Tuning a nanobody against a phage excisionase

The surface covered by this binder consisted of two helical stretches and the loops that follow them, on a phage excisionase from Betaproteobacteria. It mixed small hydrophobic side chains with charged ones and exposed backbone. Every structure and outcome described here came from a model's prediction, and none from an experiment.

Target sequence: MKWVKLTKYCALSGDTPDAVYAKNRKRIWIEGIHYRKVEDGCIWINIEEVEKWVAQVPVQPQQRHVA

Starting nanobody (VHH): QVQLVESGGGPVEAGGSLRLSCAASGRTSSIYAMAWFRQAPGKEREFLSVLFRISGYTSIADSVKGRFTMSRDPAKITVYLQMNGLKPEDTAVYYCAAVRRRGGLTVRSDSYYDDWGQGTQVTVSS

Modelled complex:
Amino acid sequence: MKWVKLTKYCALSGDTPDAVYAKNRKRIWIEGIHYRKVEDGCIWINIEEVEKWVAQVPVQPQQRHVA
Amino acid sequence: QVQLVESGGGPVEAGGSLRLSCAASGRTSSIYAMAWFRQAPGKEREFLSVLFRISGYTSIADSVKGRFTMSRDPAKITVYLQMNGLKPEDTAVYYCAAVRRRGGLTVRSDSYYDDWGQGTQVTVSS
Repeated sequence: MKWVKLTKYCALSGDTPDAVYAKNRKRIWIEGIHYRKVEDGCIWINIEEVEKWVAQVPVQPQQRHVA
Repeated sequence: QVQLVESGGGPVEAGGSLRLSCAASGRTSSIYAMAWFRQAPGKEREFLSVLFRISGYTSIADSVKGRFTMSRDPAKITVYLQMNGLKPEDTAVYYCAAVRRRGGLTVRSDSYYDDWGQGTQVTVSS
């Protein structure tokens, strides 16, 4: 299991907090799968799920719509 | 500032197997991901597989899934491409590529990668 705090994820990957927030807001990443928000406001990232997602991203980003 | 050297290519009969190696040197601690690509004559470079350094997770292109497997040496910055059930269509120059620490969404694109090896020729005869 590869859960790390947002700041550690950004240091390891080169991603930024704002880019992560944007993906979460747009529902590109799913709470409980790619990230988890805990009661104190900290965000934790599942590195394996994120890397799996990165590996499958097509040339253009896809928007995910939930009916 | 990462140097990549592929090895293990050569001629092989159809149905055979090869294992390619890519040894990384230089500032290897900065590597985020390593990938294999190939380029057949007259074609664009084709993504084959990627391995992420942080988790060791690998992904392989659908076109070679079930036949090709990517792995790494746990003690060294060396990645492998095991190729089974080789076909004449697999004839190509095979390239190892690496990207340094940066956020990115296009790991399947050859333009994403910063460092490239010289390539190793794989020739599959029928």

On the target, helical Y9, L12 and S13 led into loop residues G14 and D15, while helical I47, E48, E51, K52, V54 and A55 led into V57, P58 and V59. Numbering is sequential along each chain and follows no antibody scheme. The starting nanobody, which could not be placed reliably on the target, served as the first running best.

The first candidate carried F52Y in CDR2, where the original phenylalanine had no contacts that could be trusted. Think of F52Y as a predicted downgrade to binding. The variant had no reliable placement either, so contacts could not explain the cost of the added hydroxyl. F52 stayed.

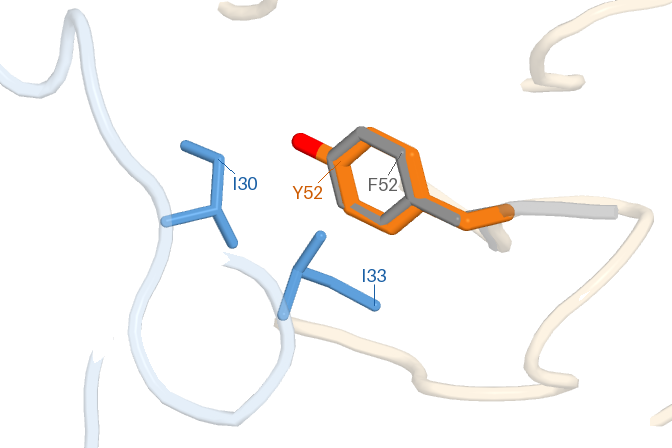
F52Y near target I30 and I33, with the old binder overlaid on the new pose, the old side chain gray, the new one orange and target residues blue. These views use one predicted model apiece and draw its polar contacts as dashes; the text goes by what most predictions agree on, which may be fewer bonds.

V50L lengthened another CDR2 side chain with no established partners. Its predicted effect on binding, judged against the running best, was neutral. The binder's position remained uncertain, leaving little to interpret, and the replacement was not kept.

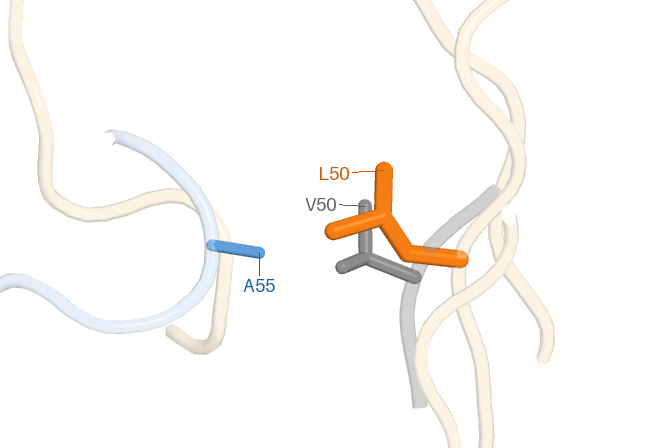
V50L on the binder, with target A55.

I54S exchanged a CDR2 isoleucine, also without assignable contacts, for a small polar residue. It was predicted to strengthen binding to the target. The binder now took up a definite position, with its S54 grazing target L12, I47 and E51. Such light contact suggested that removing an awkward hydrophobic group mattered more than anything serine added. This candidate became the running best.

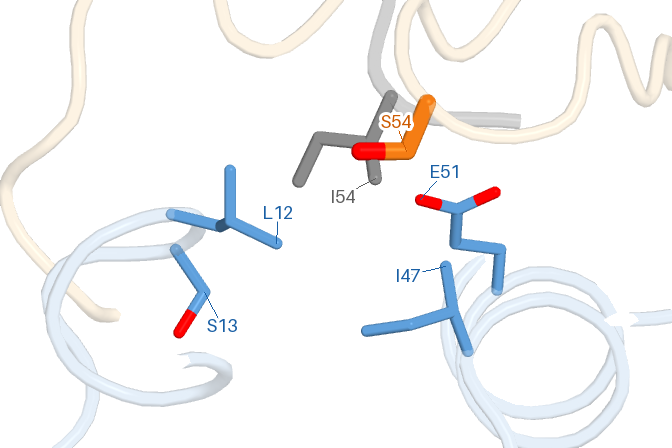
I54S on the binder, with target L12, S13, I47 and E51.

R102V+G104S+T106S changed CDR3. Binder R102 had only brushed target S13 and G14, while G104 and T106 had no consistent partners. In this variant, predicted recognition of the target was far better. Binder V102 made a backbone-to-backbone hydrogen bond with target S13 and rested against S13, D15 and V54. Binder S106 hydrogen-bonded to the backbone of target V57 and leaned on V59, and binder S104 grazed target V57. Elsewhere, binder V107 shifted from target V54 to A55, and binder R101 and L105 lost their packing on target L12 and W53, respectively. CDR3 seemed to have resettled with an anchor on each stretch of the site, though this candidate alone could not divide the credit. All three replacements were carried forward.

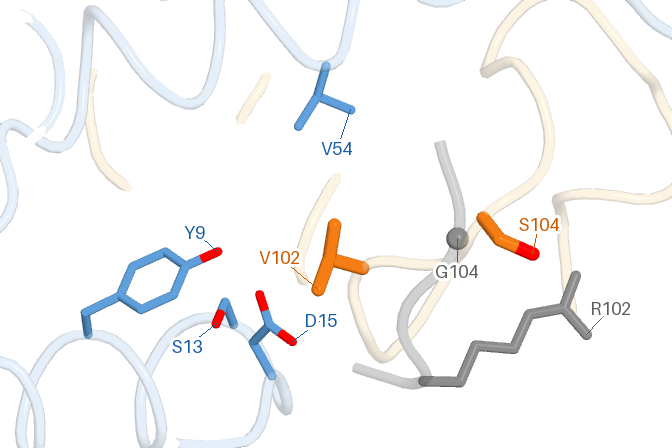
R102V and G104S, with the old binder overlaid on the new pose beside target Y9, S13, D15 and V54.

D110E lengthened an acidic CDR3 residue that had no lasting contact with the target. The predicted call was that it did essentially nothing to binding. Binder E110 found no partner either, although binder L105 picked up target Q63. Keeping the same charge away from the interface probably changed little, and D110 stayed.

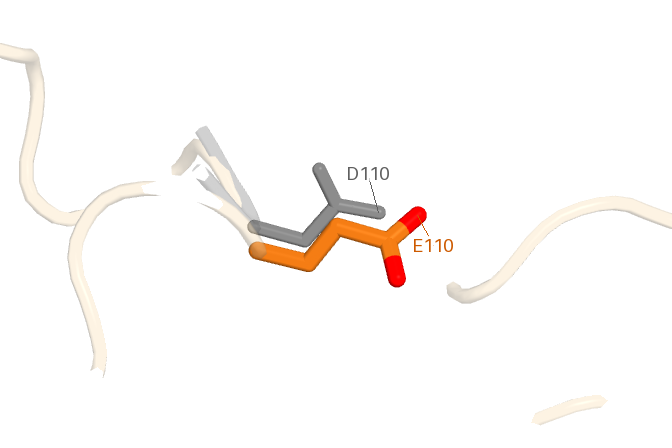
D110E on the binder, with no target residue close enough to draw.

S55N altered a CDR2 serine that lay against target E48 and hydrogen-bonded to E51. Think of this one as a large downgrade to predicted binding. The binder could no longer be placed with confidence. Asparagine can also donate hydrogen bonds, but its larger amide probably did not fit where the short hydroxyl reached the glutamate. S55 was retained.

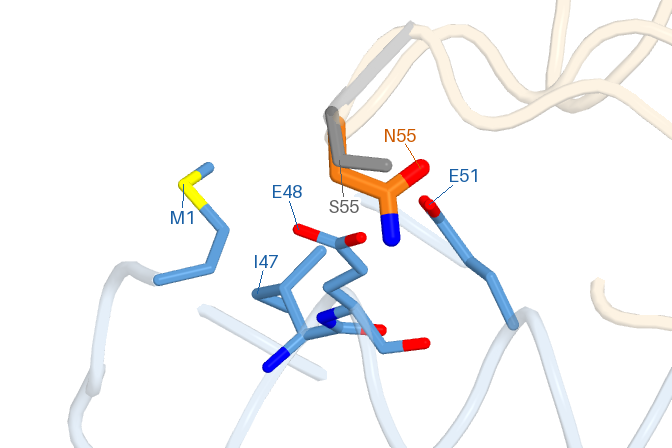
S55N overlaid on the earlier pose, with target I47, E48 and E51.

S104A removed the hydroxyl from a CDR3 serine that only skimmed target V57. Against the running best, the computed effect on binding was a reduction. Alanine made no persistent contact, but losing so faint a touch hardly explained the result. Serine may have helped the loop's shape or solvation, and it was kept.

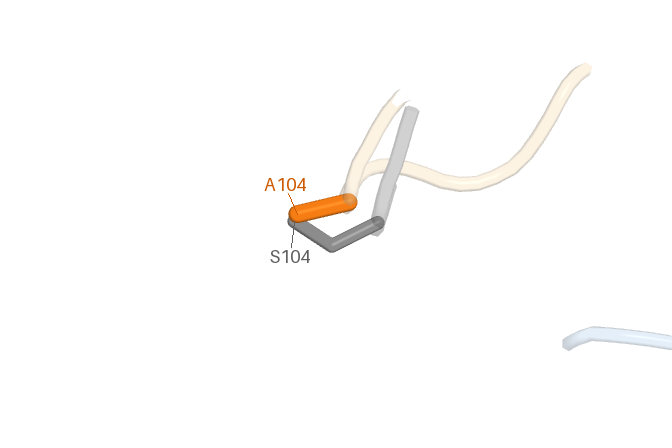
S104A on the binder, with no target residue in drawing range.

S54G+S55K+Y57L reworked CDR2. Binder S54 had grazed target L12, I47 and E51, binder S55 had engaged target E48 and E51, and binder Y57 had lain against target E51 and K52. The combination was predicted to weaken binding greatly, and no dependable pose remained. Lysine might look suited to nearby glutamates, but the set removed a hydrogen-bonding serine and an aromatic ring while loosening the backbone. Any of these could have contributed, and none was adopted.

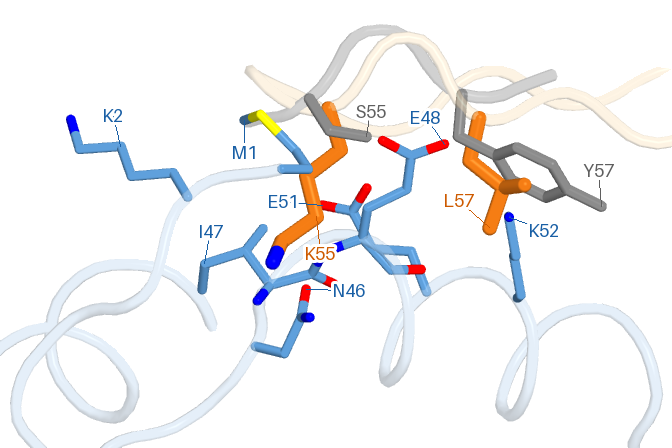
Y57L and S55K overlaid on the earlier pose, with target I47, E48, E51 and K52.

F52Y was then tried in the current background, where the binder's phenylalanine sat against target E51, V54 and A55. In this variant, modelled recognition of the target was far poorer, and the placement became uncertain. A plausible reading was that the hydroxyl crowded a snug, largely nonpolar patch or was buried without a partner. Tyrosine had now fared worse in both backgrounds, and F52 stayed.

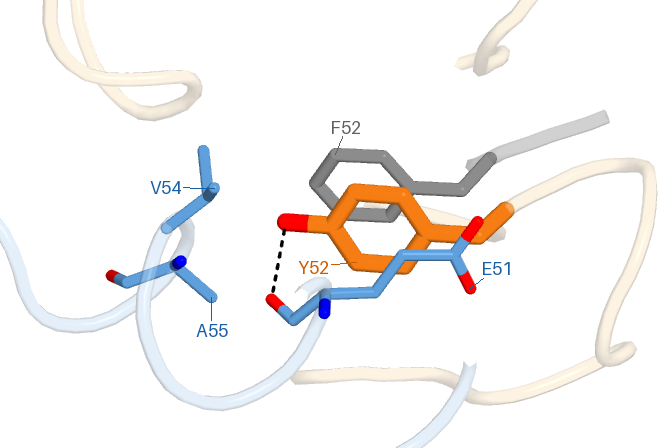
F52Y on the binder, with target E51, V54 and A55.

Y57W+S104D+S106T spanned CDR2 and CDR3. Binder Y57 had covered target E51 and K52, binder S104 had brushed target V57, and binder S106 had bonded to that valine's backbone while touching target V59. The prediction here was sharply reduced binding. Binder W57 kept the tyrosine's partners and added target A55, while binder D104 had no steady partner. Binder T106 bonded to the backbone of target V54 instead and rested on V57. Binder V107 gained target V54, but binder S55 lost its packing on target E48. The new contacts may have come at the price of shifting both loops, with no single replacement clearly responsible. The set was dropped.

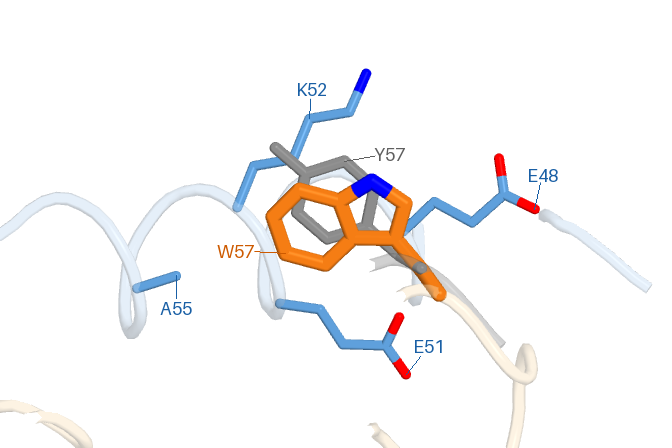
Y57W on the binder, with target E48, E51, K52 and A55.

V102M+R108F+S111V lay within CDR3. Binder V102 had contacted target S13, D15 and V54, binder R108 had lightly touched target A55 and V59, and binder S111 had no regular partner. Think of the trio as a major downgrade to expected binding. Binder M102 kept the valine's interactions and added target W53, binder F108 spread over target A55, Q56, V57 and P58, and binder V111 remained unengaged. However, binder S106 lost its hydrogen bond to target V57. Extra hydrophobic contact apparently could not make up for disturbing that anchor, though the cause was not isolated. The running best stood.

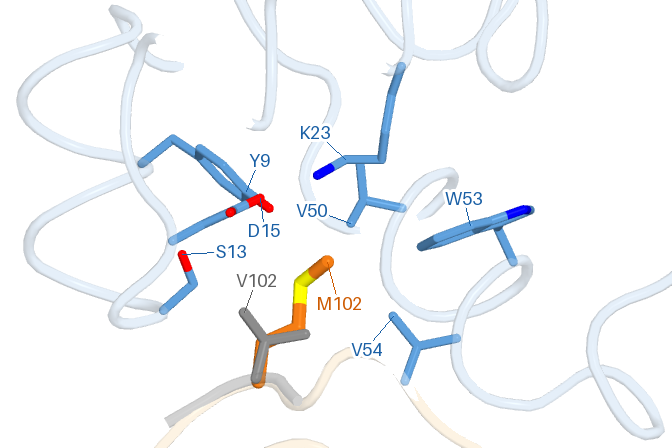
V102M on the binder, with target S13, D15, W53 and V54 among its neighbours.

L105G removed a CDR3 side chain that only grazed target V57. Its predicted effect on binding, relative to the running best, was an improvement. Glycine touched the same residue just as lightly, so contacts did not explain the gain. It may have eased a turn in the loop or removed poorly buried hydrophobic bulk. L105G was carried forward.

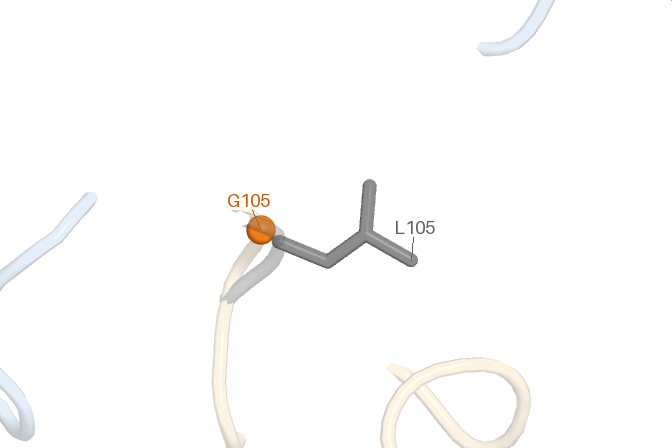
L105G on the binder, with no target residue near enough to show.

S59M enlarged a CDR2 residue in faint contact with target A55. It left predicted binding about unchanged. Methionine settled against that alanine, but the added contact perhaps only offset the cost of ordering a flexible side chain. The binder kept S59.

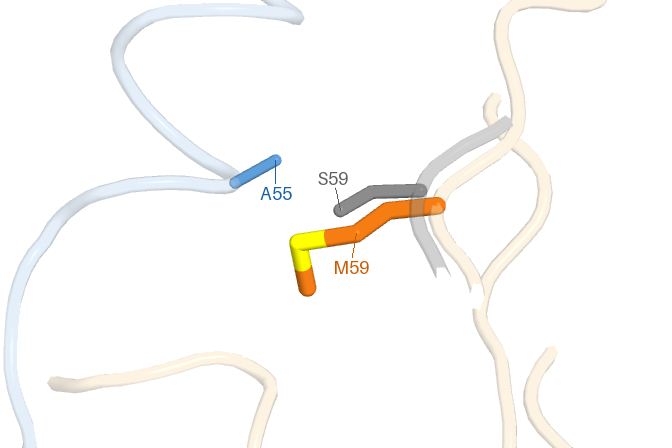
S59M on the binder, with target A55.

Y32H changed a CDR1 tyrosine that rested on target S13. In the Y32H variant, computed recognition of the target was much poorer, and no trustworthy pose emerged. The smaller, more polar histidine ring probably could not supply the same packing beside the CDR3 anchor. Y32 was retained.

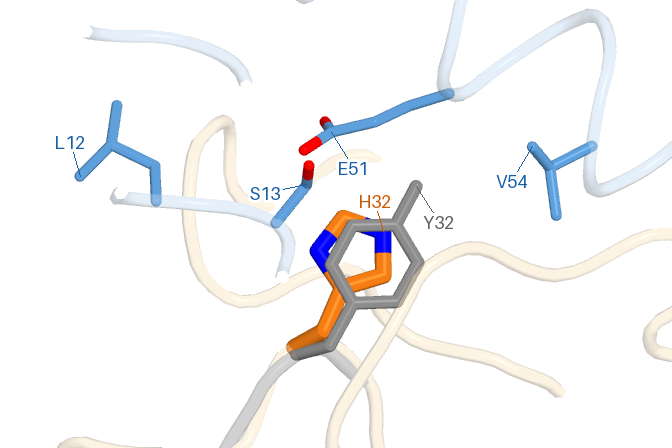
Y32H on the binder, with target L12, S13, E51 and V54.

V102R restored the original CDR3 arginine, where valine had bonded through its backbone to target S13 and nestled against S13, D15 and V54. The predicted call was reduced binding. Arginine kept the backbone bond and the contact with target V54, and formed a salt bridge with target D15. It also brought its positive charge close to target K23, while binder Y57 lost its packing on target E51. Repulsion and poorer packing likely outweighed the salt bridge. This isolated reversal supported a contribution from valine itself, and V102 stayed.

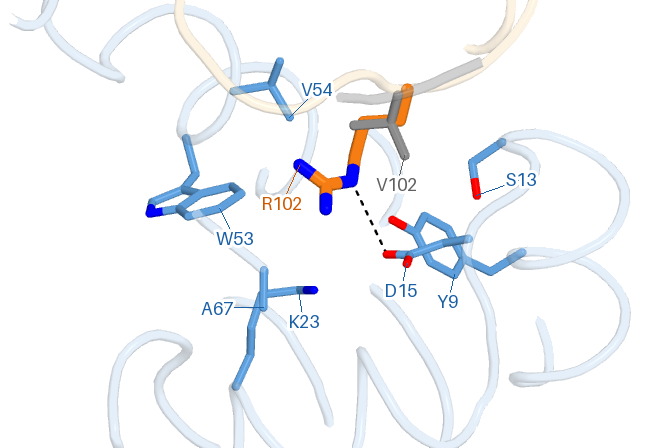
V102R on the binder, with target S13, D15, K23 and V54 among the residues drawn.

Y57N+R101L+G105T involved CDR2 and CDR3. Binder Y57 had lain on target E51 and K52, binder R101 had met target G14, and binder G105 had skimmed target V57. Think of this combination as a steep downgrade to modelled binding. The binder lost its well-defined position. Losing the aromatic ring, removing the arginine or stiffening the loop with threonine could each have mattered, and the set was not kept.

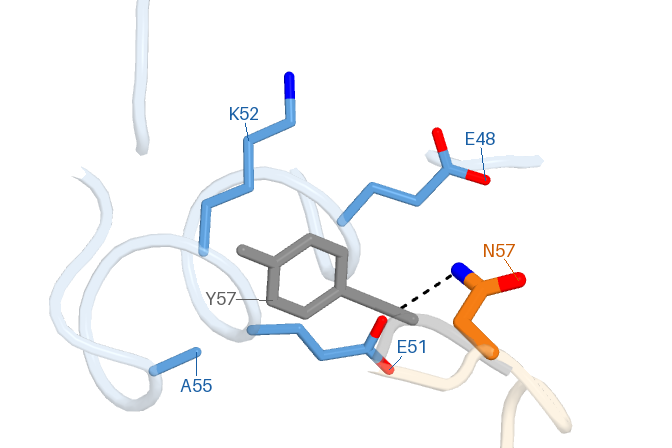
Y57N on the binder, with target E48, E51, K52 and A55.

The best design overall carried I54S+R102V+G104S+L105G+T106S. It was predicted to bind far better than the starting nanobody, although its modelled interface was only moderately confident.

Final sequence: QVQLVESGGGPVEAGGSLRLSCAASGRTSSIYAMAWFRQAPGKEREFLSVLFRSSGYTSIADSVKGRFTMSRDPAKITVYLQMNGLKPEDTAVYYCAAVRRVGSGSVRSDSYYDDWGQGTQVTVSS

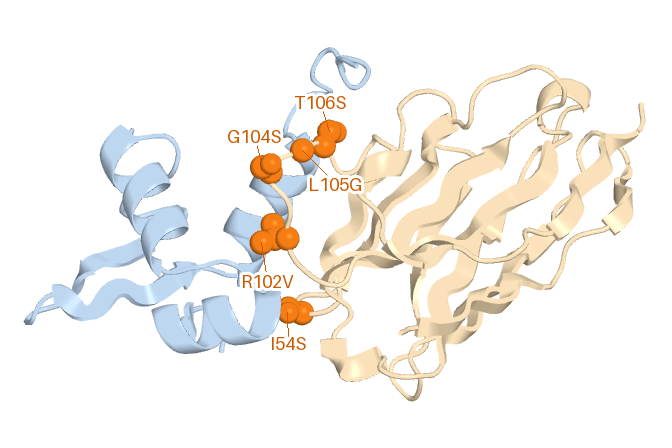
The whole final complex, with the target pale blue, the binder pale orange and side chains that differ from the start shown as orange spheres.

The predictions favored a binder whose CDR3 held the target's backbone on both stretches of the site. That meant a compact valine at binder position 102, bonded through its main chain to target S13, and a serine at 106, bonded to target V57, although that serine was never tested alone. Binder R101, V107 and R108 added packing on target G14, A55 and V59, respectively. Along the helices, the preferred binder residues were an aromatic Y32 on target S13, a nonpolar F52 ring over target E51, V54 and A55, and a short S55 hydroxyl reaching target E51. Binder Y57 covered target E51 and K52, and was changed only in combinations. At the margins, small residues did best: serine at binder positions 54 and 104, and glycine at 105.

The predictions disfavored tyrosine at binder position 52, histidine at 32, larger side chains at 55, alanine at 104, and arginine at 102 near target K23. They also gave no reward to candidates that added bulk and touched more of the target, and favored keeping the close fit and hydrogen bonds of the loops intact.